# Reshaping a minibinder against a clostridial metal-binding protein

The target, a metal-binding protein from Clostridia or one domain of it: MKVQISDIISGRDRSKKINYTFEMPKFDFEGDIIKPIGPCEVVGVIFSDSDILILNAKIKTNLEMICSRCLDTFIYPIDIDIEERFTTNSDSKDDEAIVVMDDVLDITEIVETSIISTLPIKRVCKDDCKGLCQECGCNLNYETCSCHKEDVDIRFEALRGLFDNKEV

The starting binder, 80 residues long: NRERERERRKRLILMVFLRFYFAAKAEVERRLGGGEAEEFIDILDEFREEFEEALKNNQMRKAYRALRYMQELDDLRAAQ

The predicted pose of the binder on its target:
């Protein structure tokens, strides 16, 4: 969905309601393939104050992700509120306003960027996910097994010692 | 069929392993410099080679163990 900035700045009400859906394509994020499930819903308003455009919106969708501990797919719900500020004036006093060089604002692109910026660093199905058995690969969240732990690999203990050190 | 599901599983495990492996290398480089970093990176590379060899040879026990090591390192990294 694209909006012409001049239509809002010169318009009688200086505002436009936003209420639309779109299909967000699957995307790569930090090596993971993330698959949006169903439409992305965008409800809000864009309005002007002088030469500043303000977008206030609520964004709702669902993302299918792969749990990095147990490898099951899970749904990560998105329900976020955003406020973004824009201007065509490169000399604007608003330090948070993004300078837009043409008369077109791509709302869909802004929404997609906002969703991606909210994604967690740790992508697991739940915080206490038990993961996979290191011997047979069963999902310990749903199964139990009698596999025995292997002896500690000295090379791993060296790496673990480094990563467990908080001196930086 | 079962072979197609096994190969899909292997690709998924490889994807997750590589993500953790590259994150671990970056963390080693951030914390350490020069030769000291290289020593730990060599260890990570050994685990990657062993993991990839295990997948190639259907040695799934070895592959899951290497994956578990990388997951534990990532838990420690993310806790920083």
């Amino acid at each position: 969905m694209k909006v012409q900035i001049s239509d809002i700045i010169s318009g009688r009400d200086r505002s436009k309601k936003i209420n639309y859906t779109f299909e967000m394509p699957k995307f790569d994020f930090e090596g993971d393939i993330i698959k949006p499930i169903g439409p992305c819903e965008v409800v809000g308003v864009i309005f002007s104050d002088s030469d500043i455009l303000i977008l206030n919106a609520k964004i709702k969708t669902n993302l299918e992700m792969i749990c990095s501990r147990c490898l099951d797919t899970f749904i990560y719900p998105i329900d976020i509120d955003i406020e973004e500020r824009f201007t065509t004036n490169s000399d604007s006093k608003d330090d948070e306003a993004i300078v837009v060089m043409d008369d077109v604002l791509d709302i869909t692109e802004i929404v997609e960027t906002s969703i991606i910026s909210t994604l967690p660093i740790k992508r697991v199905c739940k915080d206490d996910c038990k993961g996979l058995c290191q011997e047979c690969g069963c999902n310990l969240n749903y199964e139990t097994c009698s596999c025995h732990k292997e002896d500690v690999d000295i090379r791993f203990e060296a790496l673990r010692g480094l990563f467990d050190n908080k001196e930086v | 069929n079962r072979e197609r599901e096994r190969e899909r599983r292997k690709r998924l495990i490889l994807m997750v392993f590589l993500r953790f492996y590259f994150a671990a290398k970056a963390e080693v480089e951030r914390r350490l410099g020069g030769g000291e970093a290289e020593e730990f990176i060599d260890i990570l590379d050994e685990f990657r080679e062993e993991f990839e060899e295990a997948l190639k040879n259907n040695q799934m026990r070895k592959a899951y163990r290497a994956l578990r090591y990388m997951q534990e390192l990532d838990d420690l990294r993310a806790a920083q």

The binder's three helices meet a helical stretch of the target, from Arg155 to Asp164, and loops around target Ser68 and Gln134. Every structure and outcome here is a computed estimate, with nothing measured. Each step starts from the best design so far and is compared with it; residues belong to the binder unless assigned to the target.

## Arg68 to Leu, Gln71 to Arg, Gln80 to Leu

Arg68 and Gln71 hydrogen-bond to the target's backbone, at Leu132 and Ser68–Arg69 respectively, while Gln80 grazes the target. Is this a predicted gain, a loss or no change?

A large loss. The binder can no longer be placed reliably, so its new contacts are unknown. Leucine cannot make side-chain hydrogen bonds, and Arg71 might repel target Arg69, but neither explanation is isolated.

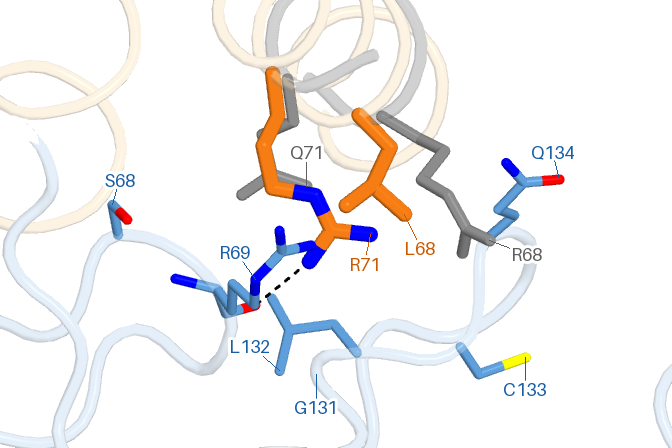
Arg68 to Leu and Gln71 to Arg near target Ser68, Arg69, Leu132 and Gln134, with old side chains gray, new ones orange and target residues blue. In every panel, a dashed line is a polar contact in that particular model; the text goes by what most predictions agree on, which may be fewer bonds.

## Ala24 to Val, Arg77 to Lys

Both residues rest against target Phe163. Would these changes strengthen the modelled grip?

No, it stays roughly where it was. Both replacements still touch the ring, which seems to tolerate modest changes. Elsewhere, Asp74 gains a salt bridge and Arg31 loses hydrogen bonds.

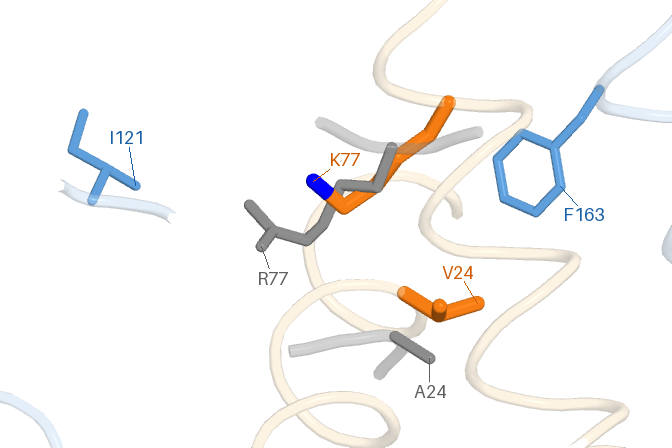
Ala24 to Val and Arg77 to Lys, with target Ile121 and Phe163.

## Glu72 to Ser, Leu73 to Met

Glu72 touches target Phe156, and Leu73 nestles among target Phe156, Leu159 and Phe163. Do the changes raise, lower or preserve predicted binding?

They lower it. Both positions keep their partners, though Arg61 and Arg68 lose polar contacts. Perhaps small serine and flexible methionine fit this hydrophobic surface less snugly.

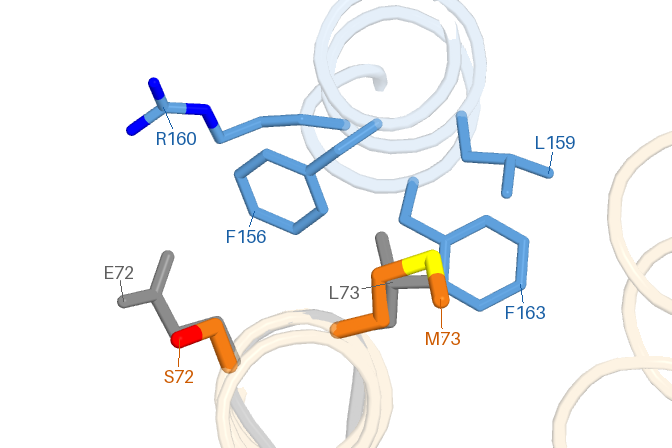
Glu72 to Ser and Leu73 to Met beside target Phe156, Leu159 and Phe163.

## Glu46 to Gln, Ala66 to Leu, Arg68 to His

Glu46 forms a salt bridge with target Arg155, Ala66 has no lasting contact, and Arg68 reaches target Leu132 and Gln134. How does computed binding respond?

It improves, and all three changes carry forward. His68 lies against target Gln134 and hydrogen-bonds to it, Gln46 hydrogen-bonds to target Arg155, and Leu66 stays off the target. Asp74 also pairs with target Lys122. A compact polar ring may suit position 68, though the credit cannot be divided.

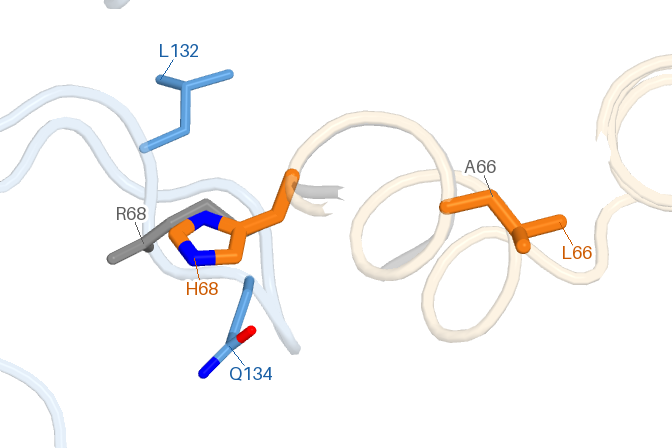
Arg68 to His and Ala66 to Leu, with target Leu132 and Gln134.

## Tyr21 to Arg, Phe22 to Glu, Gln46 to Glu

Of these, only Gln46 steadily touches the target, at Arg155. Would skipping this step mean missing a better predicted binder?

No, it performs about the same. Glu46 restores the salt bridge, while the other two remain off the interface. Target Arg155 appears content with a charged or neutral partner here.

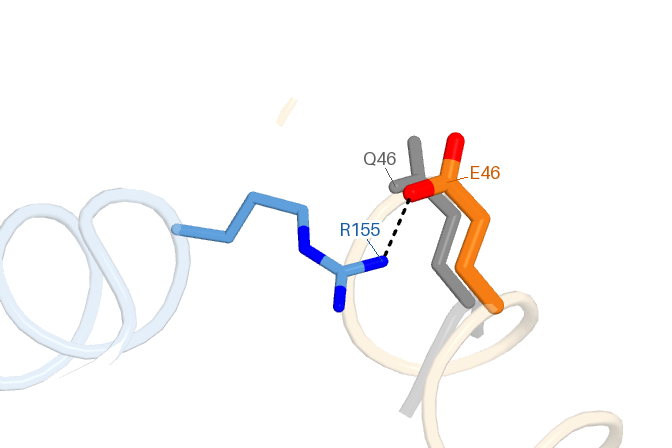
Gln46 to Glu beside target Arg155.

## Arg19 to Glu, Ala24 to Ile, Ile43 to Trp

Arg19 bonds to target Glu30 and the backbone of target Ile121, but sits near the like charge of target Arg123. Ala24 touches target Phe163, and Ile43 meets target Arg155 and Leu159. Is predicted binding unchanged?

No, it goes down. Glu19 pairs with target Arg123 but loses the old bonds and approaches target Asp32, trading one repulsion for another. Ile24 keeps its contact, while Trp43 exchanges target Leu159 for Ala158, possibly because it is too bulky.

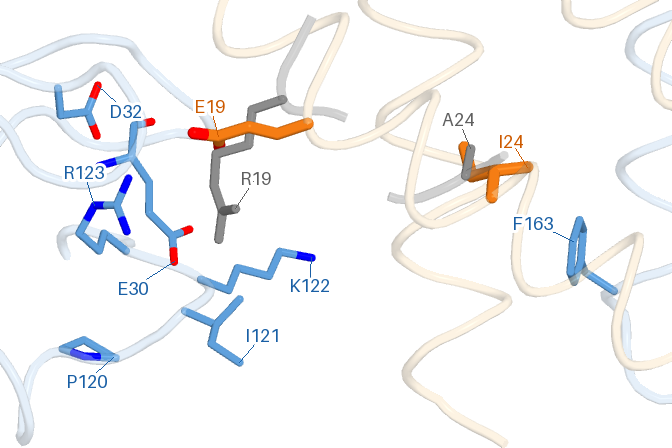
Arg19 to Glu and Ala24 to Ile, with target Glu30, Asp32, Ile121, Arg123 and Phe163.

## Met15 to Asp, Arg30 to Tyr, Glu50 to Asp

Met15 touches target Gly31 and Asp32, while Arg30 and Glu50 form salt bridges with target Glu167 and Arg155 respectively. Should we expect gain, loss or no change?

Essentially no change is predicted. Asp50 keeps its bridge, but positions 15 and 30 let go, and Arg9 loses its hydrogen bond to target Gly137. Those lost contacts seem to contribute little.

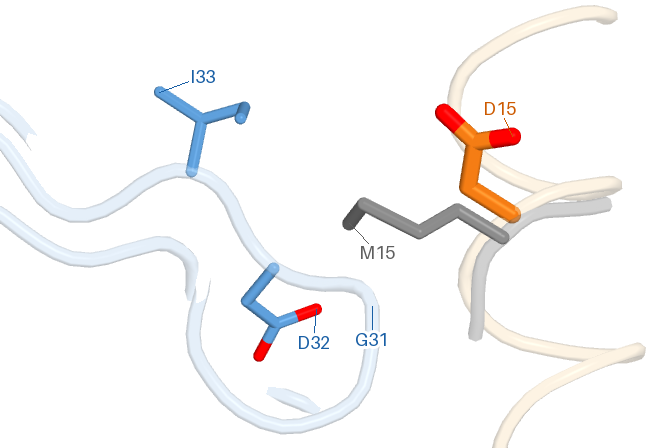
Met15 to Asp near target Gly31, Asp32 and Ile33.

## Arg4 to Glu, Gln46 to Glu, Gln59 to Asp

Arg4 and Gln59 have no stable target partner, and Gln46 hydrogen-bonds to target Arg155. Would more negative charge tighten the predicted hold?

No, it stays about level. Only Glu46 touches the target, again through a salt bridge. This second neutral result suggests that the earlier gain owed little to Gln46.

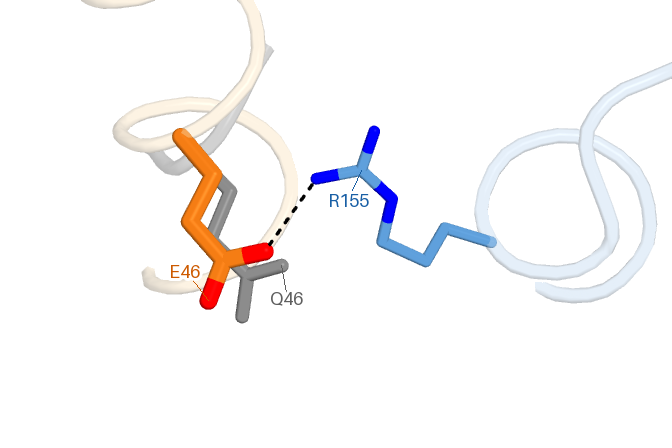
Gln46 to Glu, facing target Arg155.

## Arg31 to Gln, His68 to Asn

Arg31 hydrogen-bonds to the target's backbone at Leu162 and Asn165, covers target Phe163 and pairs with target Glu167. His68 bonds to target Gln134. Does modelled binding rise, fall or hold?

It falls. Gln31 merely touches target Leu162, and Asn68 meets target Gln134 without a hydrogen bond. Both are polar, but they probably lack the reach or geometry of their predecessors.

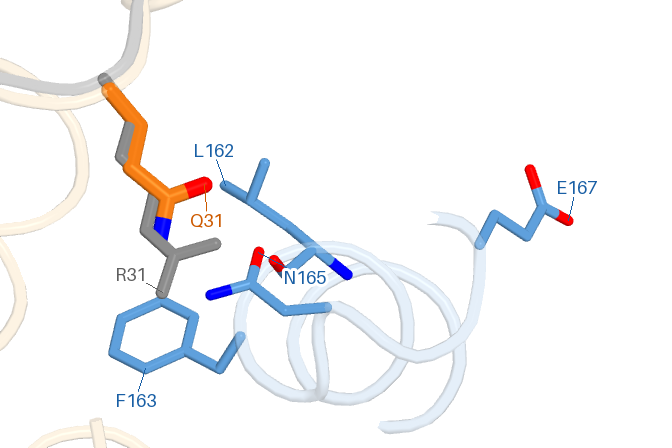
Arg31 to Gln, with target Leu162, Phe163, Asn165 and Glu167.

## Arg9 to Gly, Asp74 to Trp

Arg9 hydrogen-bonds to the backbone of target Gly137, and Asp74 pairs with target Lys122. What happens to predicted binding?

It erodes. Both bonds vanish, Trp74 only brushes target Ile121, and some packing is lost elsewhere. Since Arg9's bond disappeared earlier at little cost, helix loosening by glycine or poorly buried tryptophan may matter more.

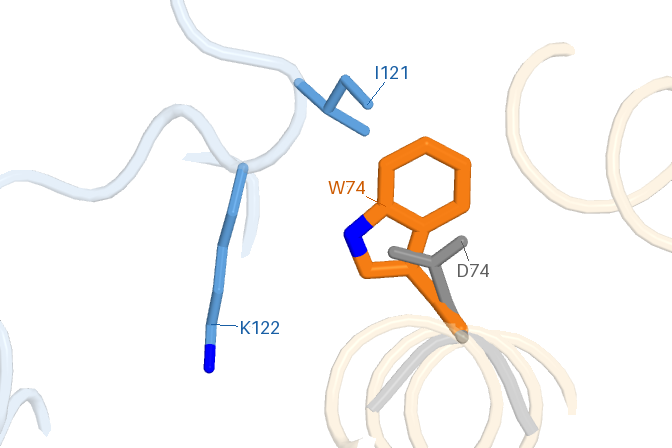
Asp74 to Trp near target Ile121 and Lys122.

## Arg30 to His, Tyr69 to Ile

Arg30 pairs with target Glu167. Tyr69 lies against target Val152, Asp153 and Phe156, hydrogen-bonding to the Asp153 backbone. Would leaving this pair out cost us a better design?

No, predicted binding declines. His30 loses the salt bridge, and Ile69 loses both the hydrogen bond and target Val152. Tyr30 gave up the same bridge harmlessly, so Tyr69, with its ring and hydroxyl, is the likelier loss.

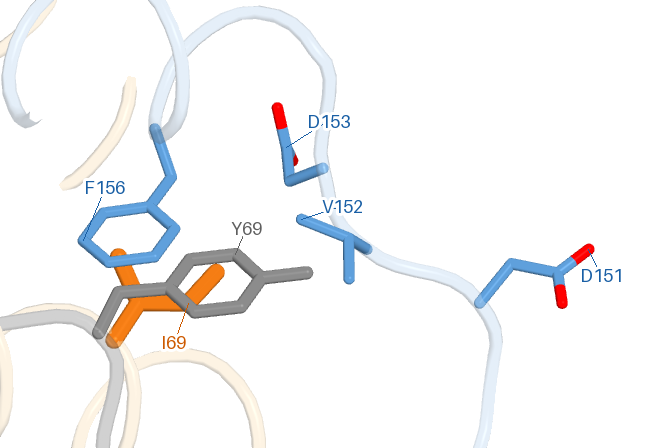
Tyr69 to Ile beside target Val152, Asp153 and Phe156.

## Leu32 to Met, Glu50 to Pro, Leu76 to Met

Leu32 touches target Leu162, Glu50 pairs with target Arg155, and Leu76 meets target Arg160, Phe163 and Asp164. Does computed binding stay the same?

No, it drops. The methionines keep their partners, except target Asp164. Pro50 loses the salt bridge that aspartate preserved and may distort the second helix, making it the leading suspect.

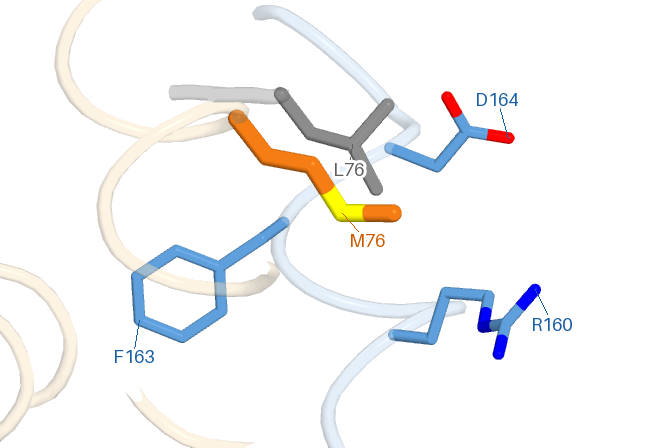
Leu76 to Met, with target Arg160, Phe163 and Asp164.

## Phe51 to Leu, Ala78 to Leu

Phe51 has no persistent target contact, and Ala78 skims target Lys122. Is the prediction a gain, a loss or no change?

A gain, and both changes carry forward. Leu78 reaches target Ile121, plausibly burying hydrophobic surface that alanine could not, while Leu51 could be helping indirectly. Arg9 and Met15 add packing against target Leu71 and Ile66 respectively. Asp74 loses its salt bridge, which thus appears dispensable.

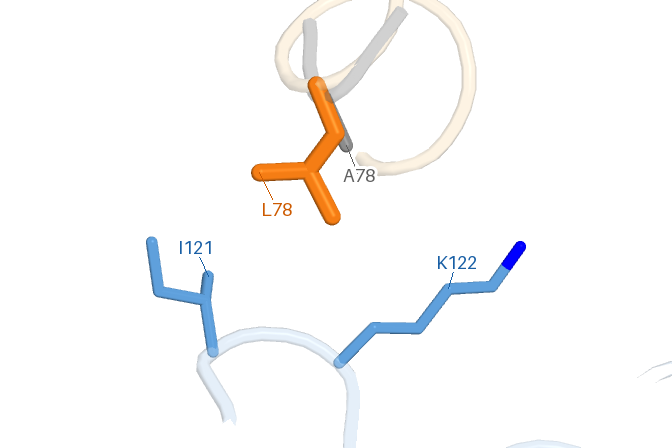
Ala78 to Leu near target Ile121 and Lys122.

## Leu67 to Thr, Arg77 to Glu, Gln80 to Arg

Leu67 grazes target Leu71, Arg77 lies against target Phe163, and Gln80 hydrogen-bonds to that phenylalanine's backbone. Would these changes firm up the modelled grip?

No, they weaken it. Thr67 and Glu77 lose contact, Arg80 loses the hydrogen bond, and Ala24 also leaves target Phe163. Uncovering that ring is a likely cause: the tolerated Lys77 stayed against it.

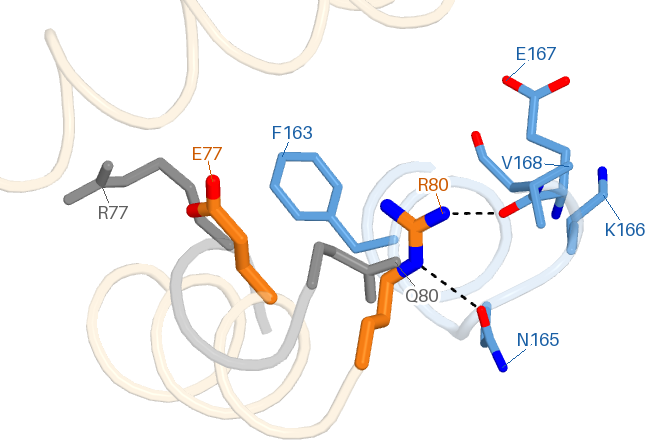
Arg77 to Glu and Gln80 to Arg around target Phe163, Asn165 and Glu167.

## Arg61 to Ala, Arg65 to His, Glu72 to Ile

Both arginines pair with target Glu135, and Arg61 also with target Glu150. Glu72 touches target Phe156 and pairs with target Arg160. Is predicted binding raised, lowered or preserved?

It is roughly preserved, although these salt bridges all go. Ala61 hardly reaches the target, but His65 adds hydrogen bonds to target Gln134 and Glu135, perhaps compensating. Ile72 still touches target Phe156.

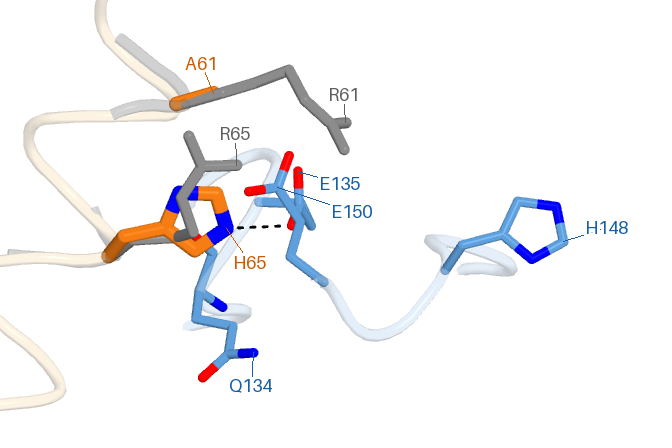
Arg61 to Ala and Arg65 to His near target Gln134, Glu135 and Glu150.

## What this target wants

The best design overall carries Glu46 to Gln, Phe51 to Leu, Ala66 to Leu, Arg68 to His and Ala78 to Leu. It is predicted to bind far better than the start, with a confidently modelled interface.

Its sequence: NRERERERRKRLILMVFLRFYFAAKAEVERRLGGGEAEEFIDILDQFREELEEALKNNQMRKAYRLLHYMQELDDLRLAQ

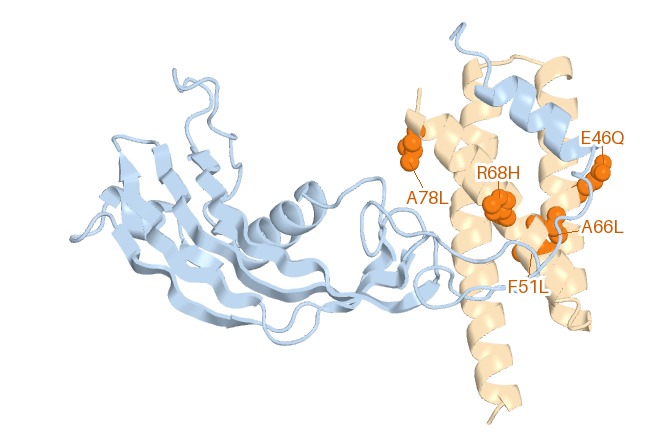
The final complex, with the target pale blue, the binder pale orange and side chains that differ from the start as orange spheres.

The predictions favor hydrophobic cover for target Phe156, Leu159, Leu162 and Phe163. Ile43, Leu73 and Leu76 help supply it, as do the untested Phe40, Leu44 and Phe47. Position 77 seems to suit a long, positive side chain against target Phe163, and position 78 a leucine reaching target Ile121.

Around that patch, they favor well-placed hydrogen bonds: Arg31, Tyr69 and Gln71 to the target's backbone, and His68 to target Gln134. Facing target Arg155, position 46 accepts glutamine or glutamate, and position 50 either acid. Several salt bridges look negotiable, including those from positions 30, 61 and 74.

They argue against glycine or proline within the helices, tryptophan at 43 or 74, and replacements that strip those hydrogen bonds or uncover target Phe163. Because every step combined changes, each of these preferences remains an inference.